# Tuning a minibinder against an NTF2 family protein

A loop tryptophan is the landmark of this site on the target, a nuclear transport factor 2 family protein from Actinomycetota. The site also includes a helix carrying a phenylalanine, an acidic loop and aromatic-rich strands.

Target sequence: MDRSTVEAWVGEYERAWRAPGTDKLGDLFAPGIGYQVSPWAEPLTGLPALAKFWETGRDSPDESFTIEPEVVAVDGLTAVVRAEVEYPDQPARWRDLWVLRFDDDGRCTWFEEWPFTPGQPDGQDRSTAALSASGESPQP

Starting 74-residue minibinder: QSREERKREEEKEKYMEKFEALMEIYPDMFEPPEDDGNPARRAFRSALEEFDRAVEADDVEEMRRILRQFFRPR

Nobody measured binding here, and every structure and outcome came from computational prediction. A script chose the mutations, and each variant was built on, and compared with, the best design so far.

## 1. K18Y and R64K

With K18Y and R64K, predicted binding stayed about level, so the starting design was kept. In helix 1, K18 had hydrogen-bonded to the backbone of target T56 and R58, whereas tyrosine lay against target F53, T56 and G57. In helix 3, K64 turned a glancing contact with target E63 into a salt bridge. The binder also shifted and lost its contacts with target K52, so gains and losses may have cancelled.

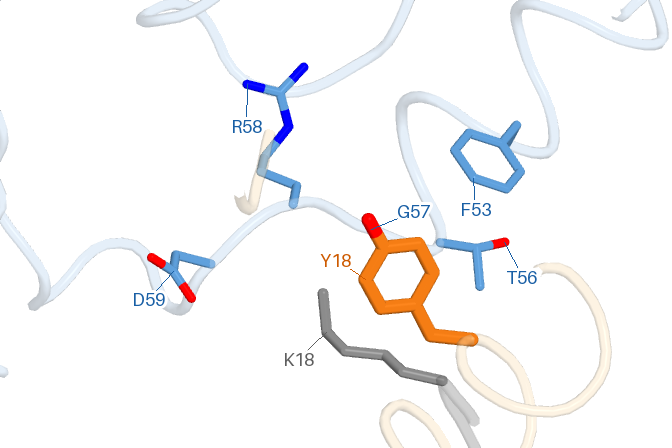
K18Y, with the old side chain gray, the new one orange, and target F53, T56, G57, R58 and D59 blue. In every panel, a dashed line is a polar contact in that particular model; the text goes by what most predictions agree on, which may be fewer bonds.

## 2. Y26P

Y26P made a far poorer predicted binder. This loop tyrosine had rested against target L44 and F53, and the variant could not be placed reliably. Proline removes the aromatic ring and restricts the backbone, and either could have hurt.

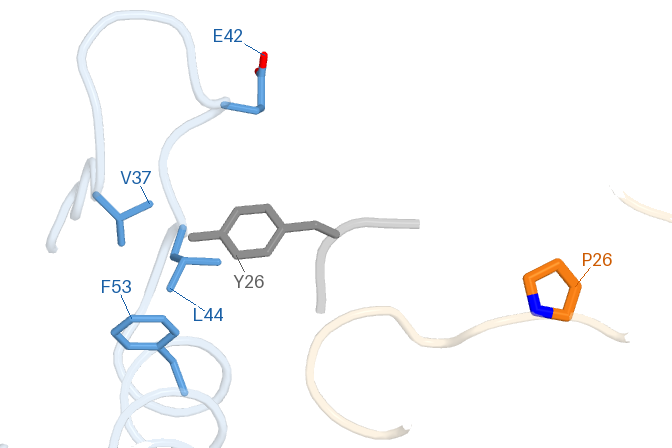
Y26P overlaid on the earlier pose, with target V37, E42, L44 and F53.

## 3. R68S

The R68S variant was a poorer predicted binder. From helix 3, arginine had paired with target E63, touched target Y87 and hydrogen-bonded to target Q90. The new pose was uncertain, but serine is probably too short to span those partners.

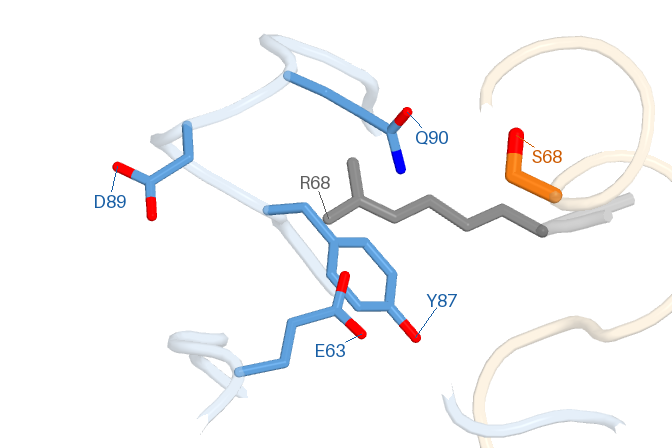
R68S beside target E63, Y87, D89 and Q90.

## 4. E24K and I25A

Together, E24K and I25A gave a much poorer predicted binder, with no dependable pose. In helix 1, E24 had formed a salt bridge with target K52, while I25 covered target K52 and F53. Charge repulsion and lost hydrophobic contact are both plausible causes.

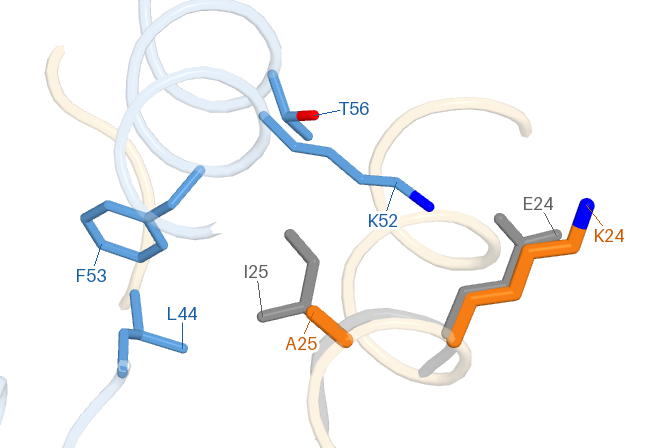
I25A and E24K overlaid on the earlier pose, with target L44, K52, F53 and T56.

## 5. N38M and F71D

Combining N38M with F71D produced a poorer predicted binder whose placement was unclear. Binder loop residue N38 had hydrogen-bonded to the backbone of target W40, and F71, in the binder's tail, had lain across target F53, T56 and G57. Methionine cannot replace that side-chain amide, and aspartate suits a nonpolar contact badly, so either could be responsible.

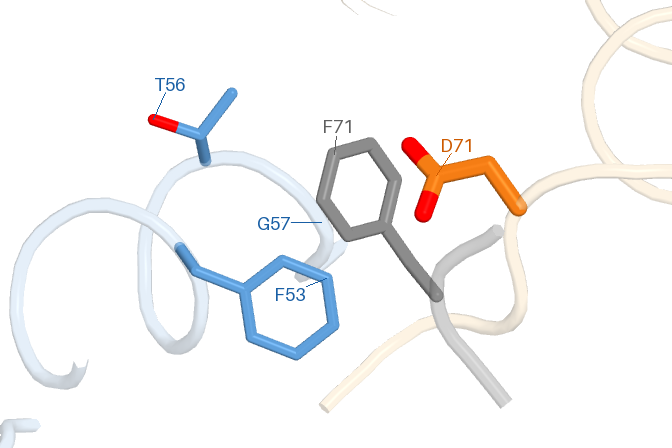
F71D beside target F53, T56 and G57.

## 6. Y26I

Y26I was a poorer predicted binder, without a trustworthy pose. Hydrophobicity alone apparently did not satisfy target L44 and F53, perhaps because branched isoleucine lacks the reach and flat face of a ring.

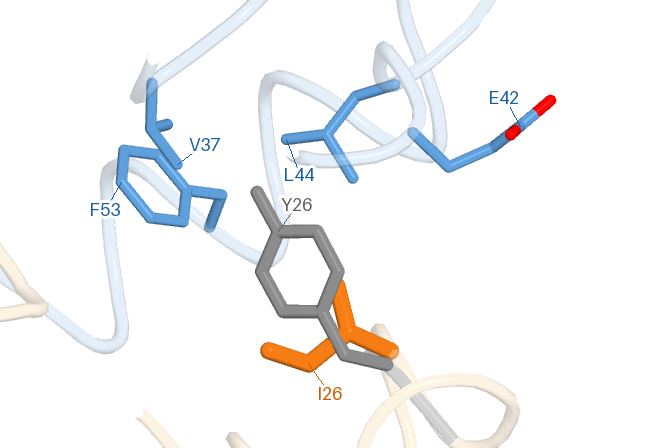
Y26I overlaid on the earlier pose, with target V37, E42, L44 and F53.

## 7. K14E and K18S

K14E plus K18S yielded a poorer predicted binder. Both helix 1 lysines had engaged the target, K14 through a salt bridge to D59 and K18 through the backbone of T56 and R58. No reliable pose emerged, but glutamate might repel target D59, and serine might fall short of that backbone.

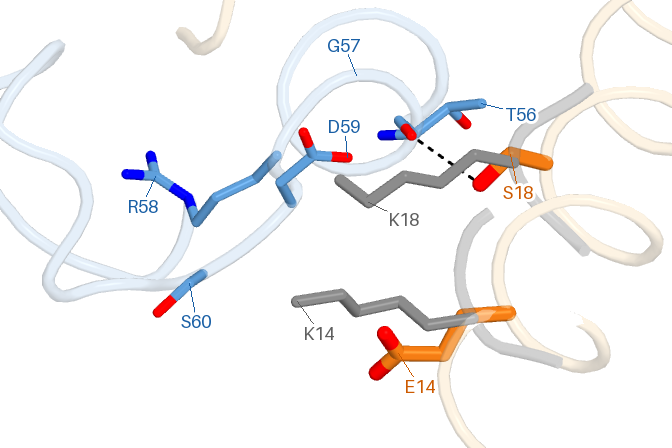
K18S and K14E beside target T56, G57, R58, D59 and S60.

## 8. N38Y

On its own, N38Y gave a poorer predicted binder that could not be positioned with confidence. The compact asparagine may suit the hydrogen bond to target W40's backbone better than a bulkier residue, which would also fit variant 5.

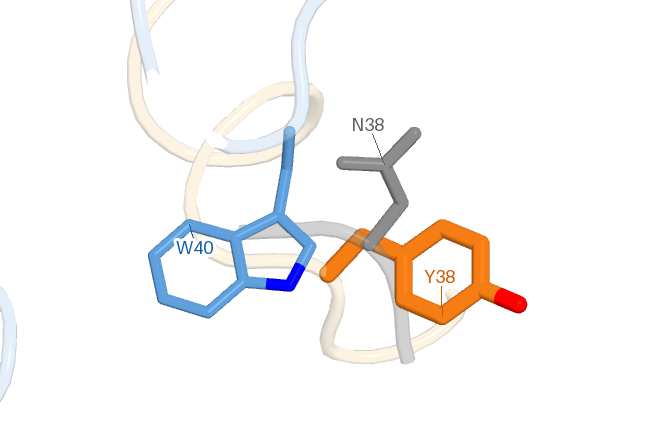
N38Y overlaid on the earlier pose, with target W40.

## 9. G37S

G37S made a better predicted binder and was carried forward. Neither glycine nor serine at this loop position touched the target consistently. Elsewhere, binder R68 lost its salt bridge to target E63, and binder R74 its hydrogen bond to target Y35. The contacts do not explain the gain, though serine might restrain the loop leading into binder N38.

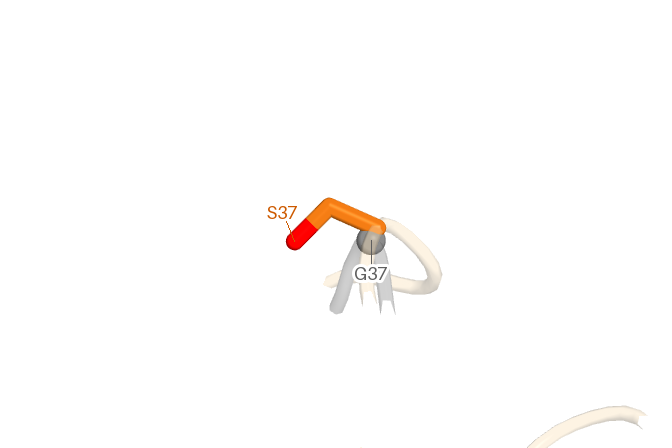
G37S, with no target residue close enough to draw.

## 10. D28P and D36S

Adding D28P and D36S to the G37S design gave a poorer predicted binder. In the binder's loop, proline replaced a negative charge near target E42 with a packing contact, while position 36 made no steady contact either way. Binder R68 regained target E63, but binder M29 lost target E42, and binder E61 lost a backbone hydrogen bond to target Q90. Those losses or altered loop geometry may have outweighed the relief of repulsion.

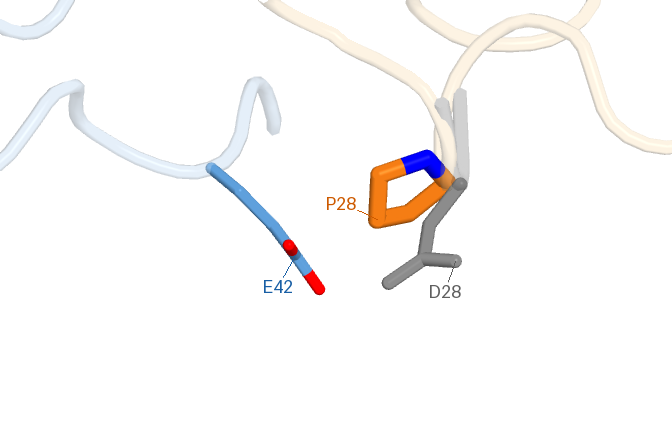
D28P beside target E42.

## 11. A43I and F70Y

The variant carrying A43I and F70Y was a poorer predicted binder. Position 43, in helix 2, had no steady target contact before or after, and position 70, in helix 3, lost a faint one with target F53. The pose moved, separating binder Y26 from target F53 and binder A40 from target A41, although binder R74 regained its hydrogen bond to target Y35. Added bulk may have disturbed how the helices sat together.

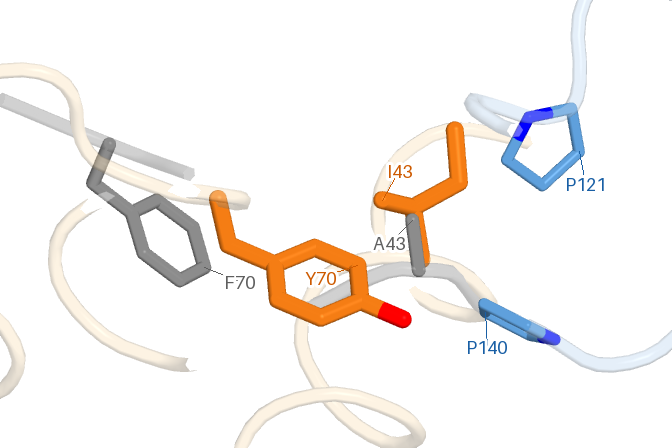
F70Y and A43I, with the old binder overlaid on the new pose, and target P121 and P140.

## 12. A40V and F71I

A40V with F71I was a far poorer predicted binder, and its pose was unresolved. In helix 2, A40 had nestled against target W40 and A41, where valine may be too large. F71I also removed the ring facing target F53, T56 and G57, so the blame cannot be assigned.

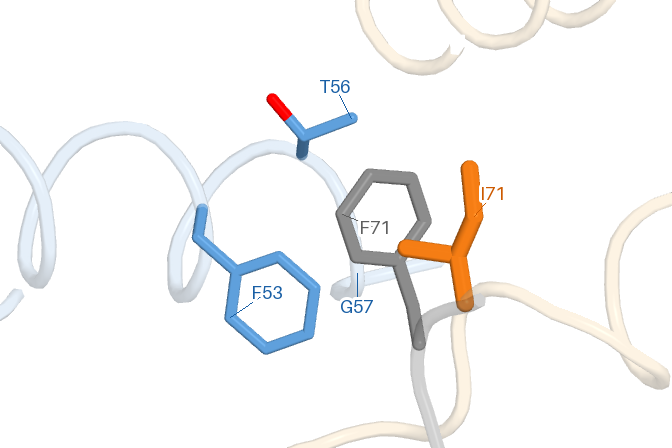
F71I beside target F53, T56 and G57.

## 13. I25F and D28H

Pairing I25F with D28H led to a much poorer predicted binder, lacking a credible pose. Binder I25 had fitted among target L44, K52, F53 and T56, which phenylalanine might crowd. Histidine removed the like charge near target E42, but its own effect was not isolated.

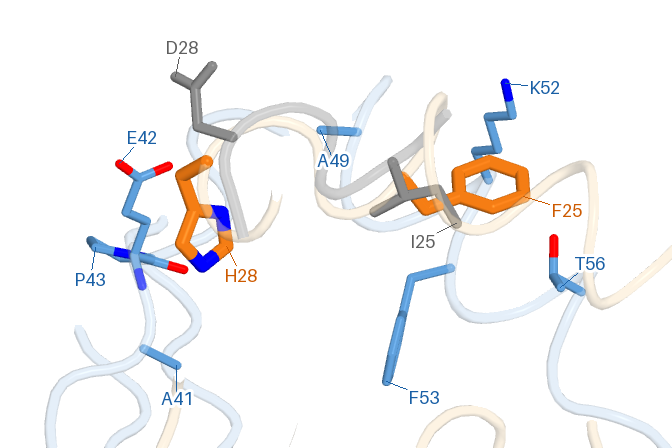
I25F and D28H overlaid on the earlier pose, with target residues including E42, K52, F53 and T56.

## 14. R64L and R74P

R64L and R74P left predicted binding roughly unchanged and were not kept. Leucine stayed against target Q90 but gave up salt bridges to target D59 and D89. At the binder's C-terminus, proline kept target Y13 and traded arginine's other partners, including a salt bridge to target E113, for target W17, I67 and W98. Nonpolar contact may have compensated for the lost charge pairs.

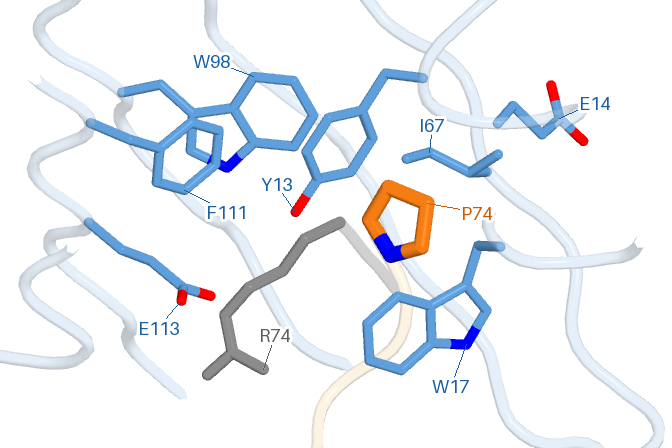
R74P among target residues including Y13, W17, I67, W98 and E113.

## 15. Y26F and R72G

Y26F with R72G produced a far better predicted binder, which became the best design so far. Phenylalanine kept tyrosine's contacts with target V37, L44 and F53, suggesting the hydroxyl was dispensable. In the tail, R72 had lain against target W94 and P115 and paired with target D96 and E113, whereas glycine only brushed target W17, F53, G57 and Y87.

Binder R74 now took over target W94 and P115 and hydrogen-bonded to the backbone of target V37. Binder P73 lost target V85 but gained a backbone hydrogen bond to target Y87. Glycine may have let the tail settle more comfortably, though neither mutation was tested alone.

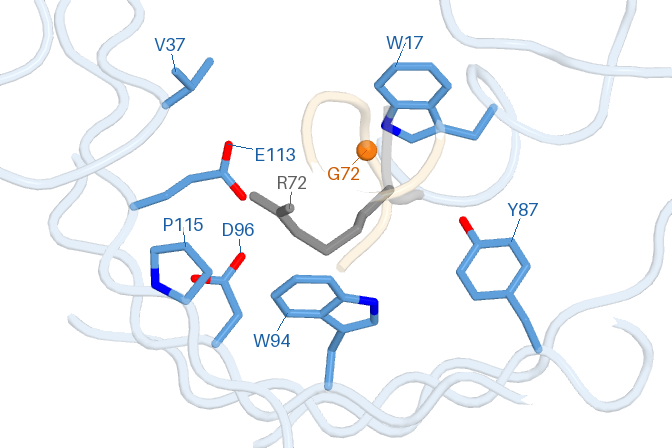
R72G among target W17, V37, Y87, W94, D96, E113 and P115.

## 16. I25V and F71Y

I25V and F71Y gave a comparable predicted binder and were not carried forward. Valine still met target L44, K52 and F53, and tyrosine still covered target F53, T56 and G57. Preserving a branched side chain and an aromatic ring probably explains the tolerance.

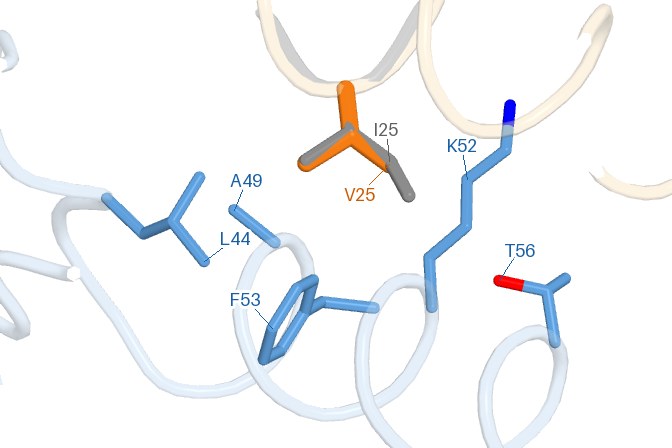
I25V beside target L44, A49, K52, F53 and T56.

## 17. K18Y and R68Y

With K18Y and R68Y, the design became a far poorer predicted binder of uncertain orientation. Binder K18 had bonded to the backbone of target T56 and R58, and binder R68 had paired with target D59 and E63, salt bridges that tyrosine cannot make. Variants 1 and 3 cast suspicion on R68Y, but their backgrounds differed.

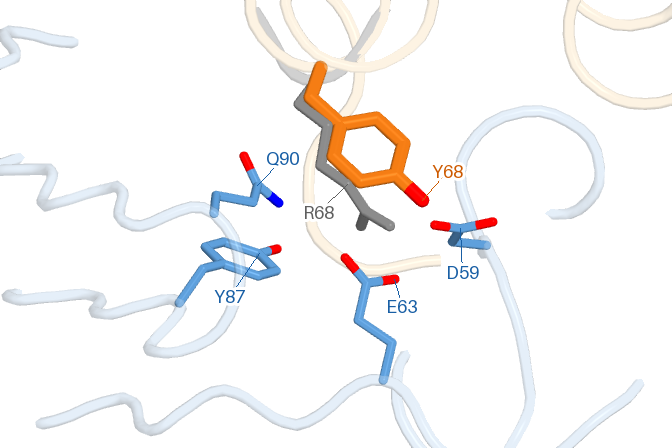
R68Y overlaid on the earlier pose, with target D59, E63, Y87 and Q90.

## What this target wants

The overall best was variant 15, carrying Y26F, G37S and R72G. It was a far better predicted binder than the start, with a confidently modelled interface.

Final sequence: QSREERKREEEKEKYMEKFEALMEIFPDMFEPPEDDSNPARRAFRSALEEFDRAVEADDVEEMRRILRQFFGPR

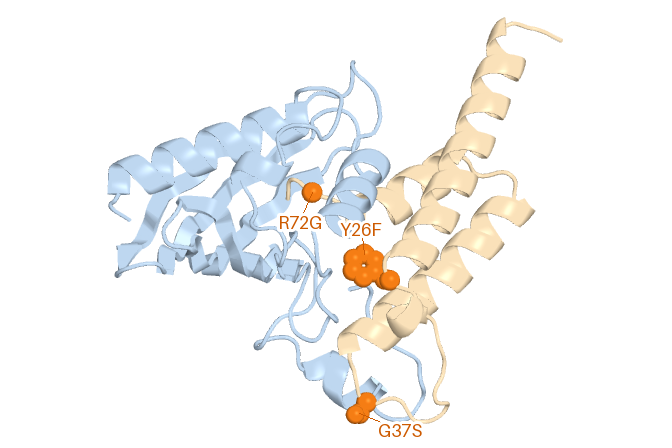
The final complex, with the target pale blue, the binder pale orange and side chains that differ from the start as orange spheres.

The predictions favor surrounding target F53 with a branched hydrophobic residue at binder position 25 and aromatic rings at 26 and 71. They favor keeping binder N38, P39 and A40 against target W40, with serine just before them at 37. The preferred charges are complementary: binder K14 and R68 face the target's acidic D59 and E63 loop, binder E24 faces target K52, and binder K18 reaches the target backbone.

In the tail, the best model used glycine at 72, with P73 against target W17, F65 and Y87, and R74 paired with target E113. More salt bridges were not automatically better.

The predictions argue against proline or isoleucine at binder position 26, tyrosine at 38 and serine at 68. Less certainly, because these came in pairs, they discourage charge reversals at 14 and 24, large size changes at 25, extra bulk at 40 and loss of the ring at 71.